The starting design was a 64-residue minibinder that laid two helices against a largely helical face of its target, a bacterial anti-sigma factor antagonist.

Target: MSFTLDRAEDVLTVAVDGQLIVTNRQEFKQAILDAADQGVRIVIVDFTHTGYIDSSGLGALVSLSRRLRDVNGDLRLVGLNDDLRTLFELTRLDALFPLFASRADALASR

Starting design: NSLFYERETIILFEILKNLKDHYKELVEKPKSGAIPPEEAKEEIKKLKIAIQFIKDIIKQMEEQ

The two are predicted to dock like this:
Amino acid sequence: MSFTLDRAEDVLTVAVDGQLIVTNRQEFKQAILDAADQGVRIVIVDFTHTGYIDSSGLGALVSLSRRLRDVNGDLRLVGLNDDLRTLFELTRLDALFPLFASRADALASR
Amino acid sequence: NSLFYERETIILFEILKNLKDHYKELVEKPKSGAIPPEEAKEEIKKLKIAIQFIKDIIKQMEEQ
């Protein structure tokens, strides 16, 4: 399992390589919460190399969005492939998360 | 705060309600001719999957 964290000021970018599922969602969630405790407020999750997200992974995203809002931050998603975008549209979770085509677009929404 | 509903919880329940309403319309109106029966069956399957995904997420939020 791998994800890559890159922090600049109060922005954390997390690239998820492969999948976000029940077996890795807690480690993913904890890494982001630890960063928020250290002052991160904007979290960009980059799914460009992510092929699959299960309901546990989606739940982790919802939980993180709530936790970041508590500290006046937010969670922004970039790079969803067509299959994942369809999943978000089918479940209508795009109502909860700002979806962006690129990291640059997500950063510009400050 | 588990005592107060939160923005995400409100939206999730609204999503769930809208999905269930859509499912109910397709199940109760397959003979209306609004869509072909084969397309209705496929849409019903998709809605059941989406409903279960949203229910699972709500359950996870309640456990935190």
């Amino acid at each position: 399992m791998s994800f890559t964290l890159d922090r600049a000021e109060d922005v954390l970018t997390v690239a998820v390589d492969g999948q976000l599922i029940v077996t890795n969602r807690q480690e993913f969630k904890q890494a982001i919460l630890d960063a928020a405790d250290q002052g991160v407020r904007i979290v960009i999750v980059d799914f460009t190399h992510t092929g699959y997200i299960d309901s546990s992974g989606l739940g982790a995203l919802v939980s993180l969005s709530r936790r970041l809002r508590d500290v006046n931050g937010d969670l922004r998603l970039v790079g969803l492939n067509d299959d994942l975008r369809t999943l978000f549209e089918l479940t209508r979770l795009d109502a909860l998360f700002p979806l962006f085509a690129s990291r640059a677009d997500a950063l510009a929404s400050r | 705060n588990s005592l107060f509903y939160e923005r995400e919880t409100i939206i999730l329940f609204e999503i769930l309600k809208n999905l269930k309403d859509h499912y109910k319309e397709l199940v109760e109106k397959p003979k209306s001719g609004a869509i072909p029966p084969e397309e209705a069956k496929e849409e019903i399957k998709k809605l059941k999957i989406a409903i279960q995904f949203i229910k699972d997420i709500i359950k996870q939020m309640e456990e935190q």

On the binder's first helix, E8 formed a salt bridge with target R69, while I11 and L12 rested against target L96. On the second, F53, I54, I57 and M61 covered a patch including target L58, V62, L87 and L93, and Q60 and the terminal Q64 added hydrogen bonds. All structures and outcomes here were computed, and none was confirmed by experiment. Each candidate was made from the running best, initially this design.

With E8Q, predicted binding fell sharply. Binder E8 had lain against target V62 and R66 while pairing with R69. Glutamine is similar in size but uncharged, which suggests that the charge mattered, although the candidate could not be placed reliably on the target.

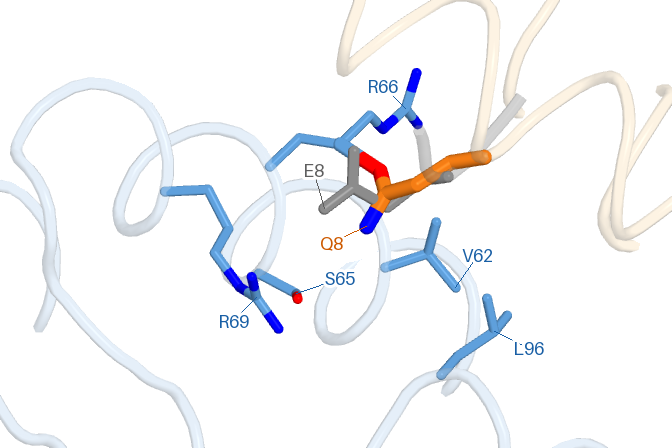
E8Q near target V62, R66 and R69, with the old side chain gray, the new one orange and target residues blue. Here and below, any dashes link polar atoms that lie close in one sampled model; the discussion ignores those that don't recur across predictions.

The binder bearing I11R was predicted to stick about as well as the running best. Arginine kept the contact with target L96 and added a hydrogen bond to the backbone of target A95, without evident benefit. The mutation was not kept.

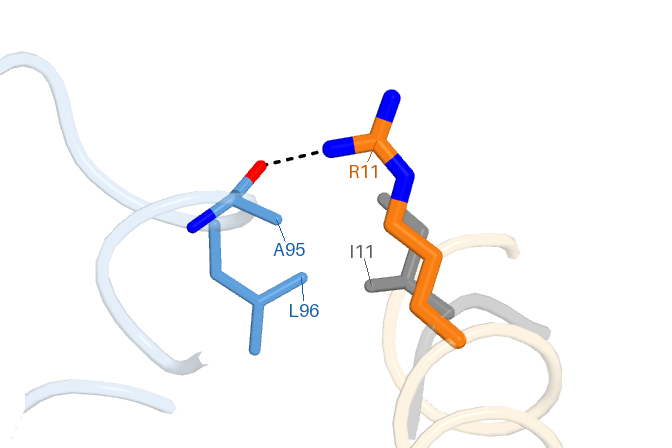
I11R beside target A95 and L96.

Consider E8D/I11V, which lowered the predicted affinity. Both first-helix side chains became shorter, so aspartate may have struggled to reach target R69, or valine to reach L96. No dependable arrangement emerged to check either idea.

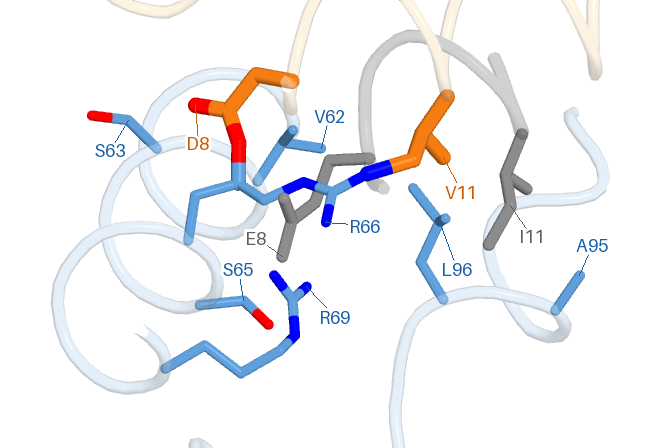
E8D/I11V near target R66, R69 and L96.

I54M/Q64A in the binder weakened modelled binding. I54 had sat against target T91 and L93, and Q64 had made hydrogen bonds to target S63 and R66 that an alanine side chain cannot form. The new contacts were uncertain, and either mutation could have been responsible.

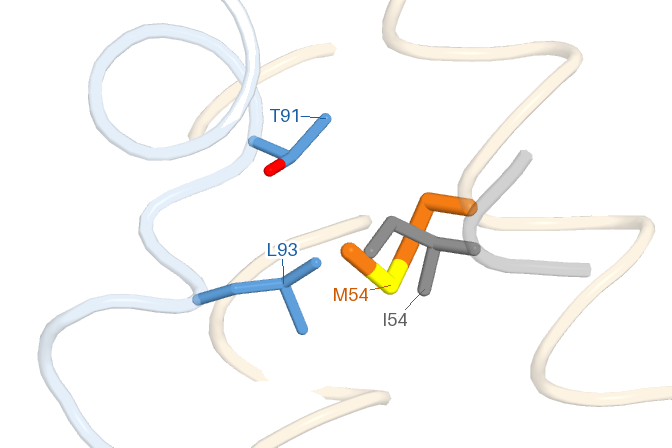
I54M beside target T91 and L93.

As far as predicted binding went, F53M was highly beneficial. On the second helix, phenylalanine had touched target D54, S55, L58, L87 and T91, whereas methionine kept only S55, L87 and T91. A flexible chain may have fitted this partly polar site more comfortably than a rigid ring, despite touching less of it. This candidate became the running best.

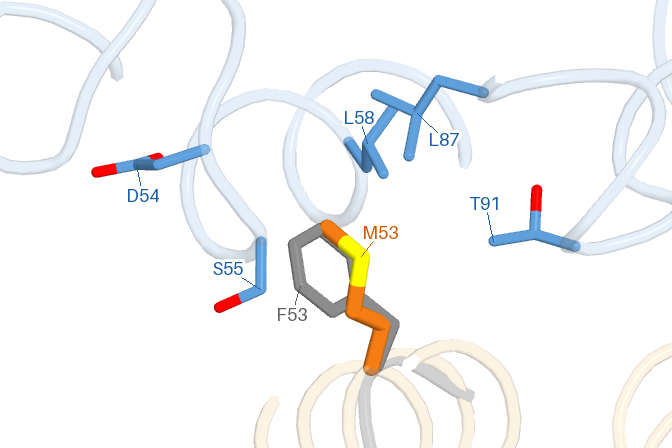
F53M among target D54, S55, L58, L87 and T91.

Predicted binding went up with P30L/Q64E. Binder position 30 had no lasting target contact before or after. Glutamate at the terminus kept the hydrogen bond to target S63 and gained salt bridges with target K29 and R66, a plausible source of the gain, though neither mutation was tested alone. Both were carried forward.

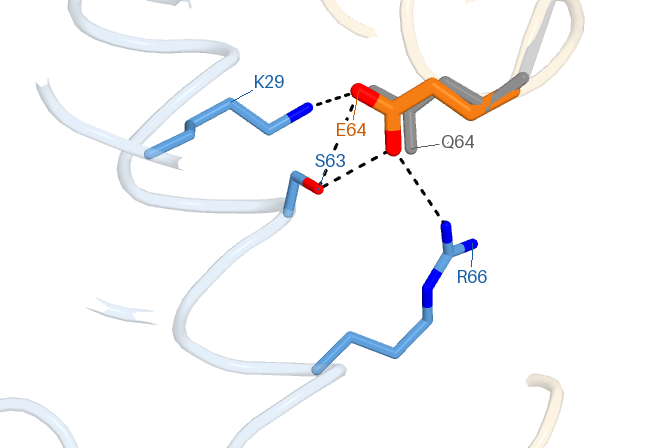
Q64E near target K29, S63 and R66.

The binder bearing R7M/E64I was expected to hold on far less well than the running best. Methionine stayed against target R69 and removed a positive charge from beside it, but isoleucine gave up the terminal salt bridges and hydrogen bond, merely grazing target R66. That loss probably outweighed any relief from repulsion.

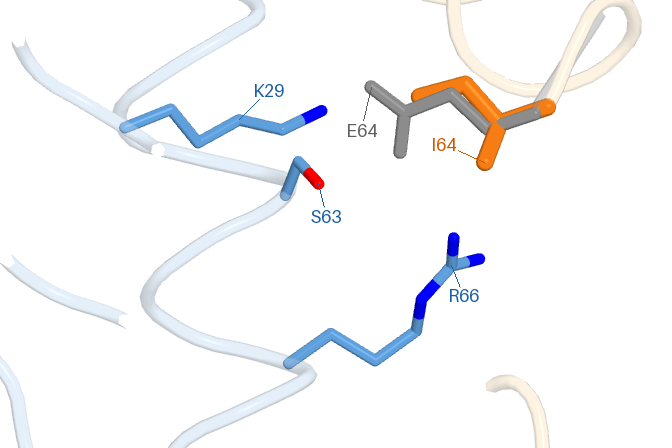
E64I near target K29, S63 and R66.

Consider Q60R, for which the computed affinity was greatly lowered. Glutamine on the second helix had hydrogen-bonded to target R25 and the backbone of S55. Arginine bonded to target S55 and S56 instead, and binder M61 lost contact with target S63. A longer, positive side chain may have been poorly suited to a site near target R25.

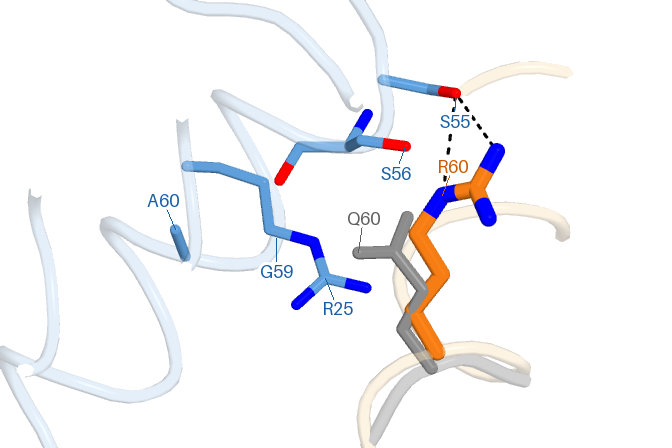
Q60R near target R25, S55 and S56.

N18E/M61L left predicted binding about as it was. On the first helix, glutamate turned a faint contact with target R92 into a salt bridge. On the second, leucine kept target V62 and S63 but lost R66. The effects may have cancelled or both been small, and neither mutation was retained.

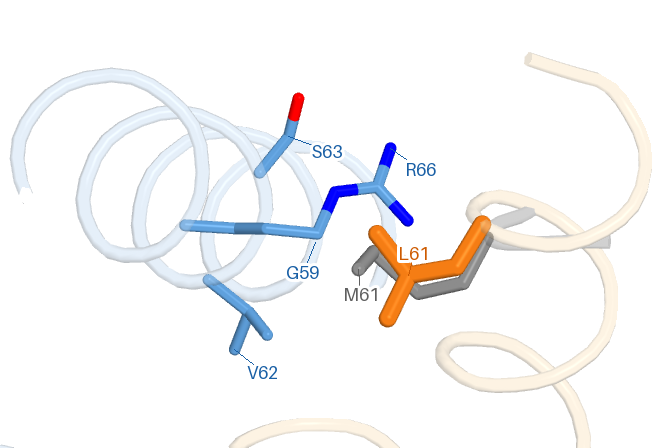
M61L beside target V62, S63 and R66.

For modelled binding, Q60S/E64K was severely detrimental. Serine lost the hydrogen bonds to target R25 and S55 and only brushed G59. Lysine replaced the terminal salt bridges with a positive charge near target K29. Both changes plausibly contributed.

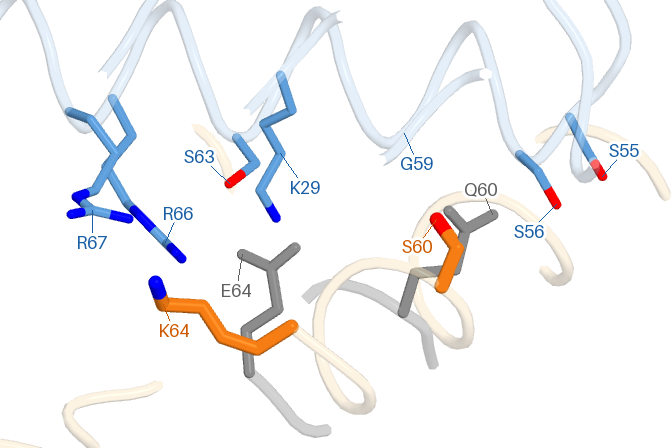
Q60S/E64K near target K29, S55, G59 and R66.

With K46A, predicted binding went down. The second-helix lysine had leaned on target L90, which alanine scarcely reached. Lysine's long hydrocarbon stem can serve as a nonpolar surface, and it may have done so here.

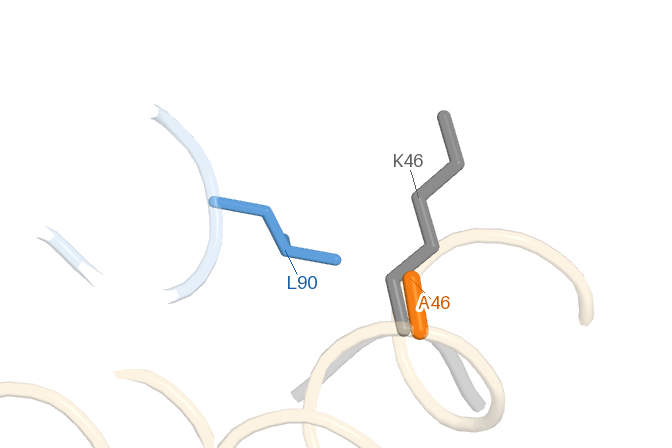
K46A beside target L90.

The binder bearing E8L was predicted to stick less well than the running best. Leucine lay against target V62, R66 and L96, but the salt bridge to R69 and the hydrogen bond to the R66 backbone were gone. Together with E8Q, this suggested that filling the space could not replace the carboxylate.

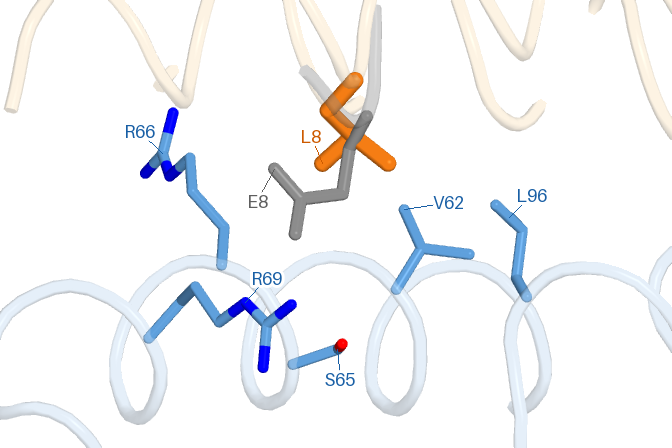
E8L among target V62, R66, R69 and L96.

Consider I11Y, which neither raised nor lowered the computed affinity appreciably. Tyrosine kept target L96, reached A95 and hydrogen-bonded to the R92 backbone. As with arginine at this position, extra contacts brought no clear advantage, and I11 stayed.

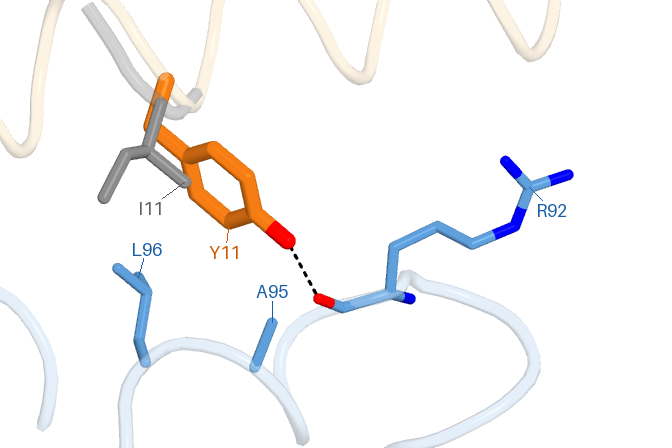
I11Y near target R92, A95 and L96.

I15V/N18Y in the first helix weakened predicted binding. Valine still met target R92 and tyrosine leaned on it more than asparagine had, while binder L19 lost touch with it. The contacts did not clearly explain the decline.

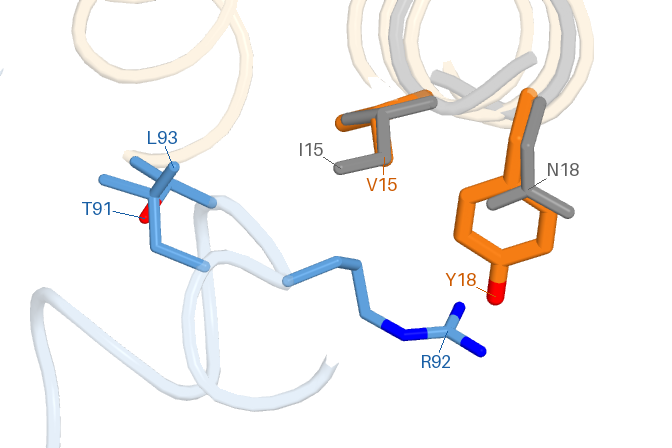
I15V/N18Y near target T91, R92 and L93.

As far as modelled binding went, L19R was roughly neutral. Like leucine, the first-helix arginine rested against target R92, though it brought like charges together. The retained contact may have offset any repulsion, and the running best was unchanged.

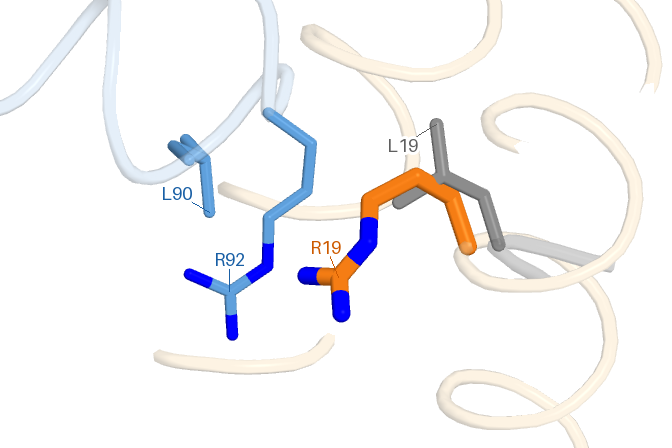
L19R beside target L90 and R92.

Predicted binding rose with E6S/N18Q. In the running best, the loop residue E6 had no persistent target contact, whereas serine settled against target R66. Glutamine, slightly longer than asparagine, converted a marginal contact with target R92 into a hydrogen bond. Either could have helped, and the pair was carried forward.

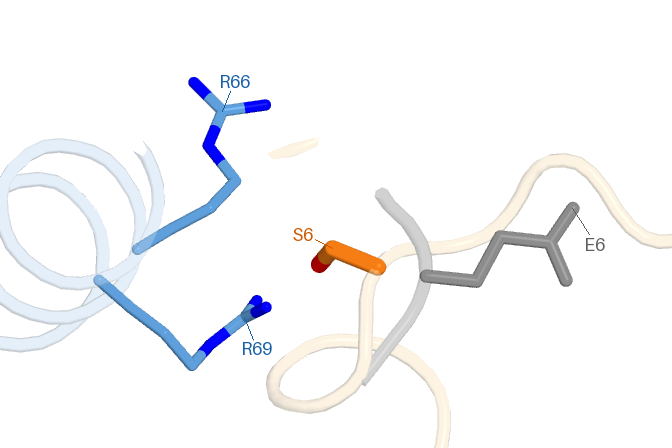
E6S near target R66 and R69.

The binder bearing L12V/Q60S was expected to attach more weakly than the new running best. L12 had rested on target L96, but valine only skimmed V62 and L96. Serine again lost the hydrogen bond to the target S55 backbone. Both replacements may simply have been too short.

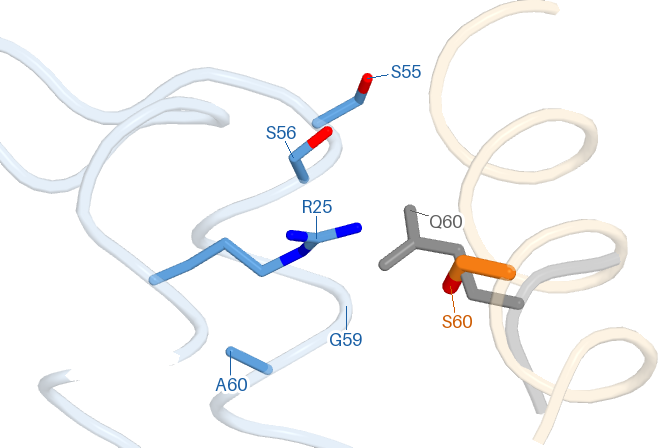
Q60S near target R25, S55 and G59.

Consider E28R/M61L, which left the predicted affinity essentially level. Position 28 on the first helix had no stable target contact in either form, and leucine again kept target V62 and S63 while losing R66. Leucine thus appeared tolerable at binder position 61, but neither mutation was adopted.

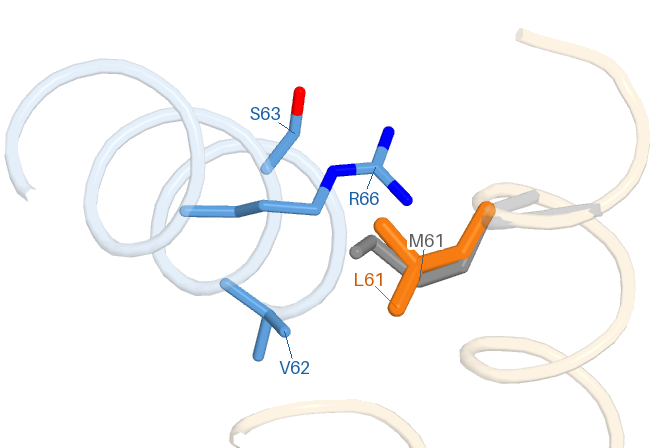
M61L beside target V62, S63 and R66.

R7Q/I15E in the binder weakened computed binding. Glutamine stayed against target R69 without the like charge, and glutamate touched target R92, as isoleucine had, without forming a salt bridge. Placing an unpaired charge at position 15 may have been costly, though the two mutations were not separated.

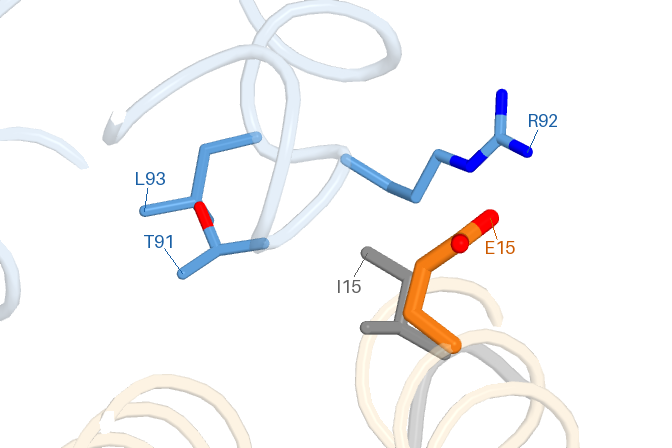
I15E near target T91, R92 and L93.

The best design overall carried E6S/N18Q/P30L/F53M/Q64E and was predicted to bind far better than the start, with a confidently modelled interface.

Final design: NSLFYSRETIILFEILKQLKDHYKELVEKLKSGAIPPEEAKEEIKKLKIAIQMIKDIIKQMEEE

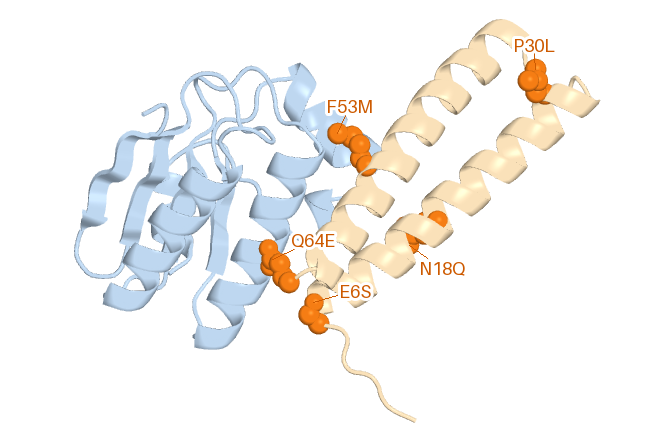
The whole final complex, with the target pale blue, the binder pale orange and side chains that differ from the start as orange spheres.

The predictions favored a nonpolar core flanked by acidic side chains that met the target's positive charges. In the binder, that meant glutamate at position 8 for target R69, and glutamate at 64 for target K29 and R66. Methionine was preferred to phenylalanine at 53, while I54, I57 and M61 covered the surface around target L58, V62 and L93. Glutamine at 60 reached the target S55 backbone, and the long side chain of K46 reached target L90. Serine at 6 and glutamine at 18 were favored as a pair, whereas positions 11 and 19 tolerated larger side chains without gain.

The predictions argued against removing the charge at binder position 8, placing arginine at 60 or trimming 46 to alanine. Candidates that put a nonpolar or positive residue at 64, or serine at 60, also fared worse, though always alongside another mutation. Added contacts alone were a poor guide, and a side chain's fit and charge at its particular site appeared to matter more.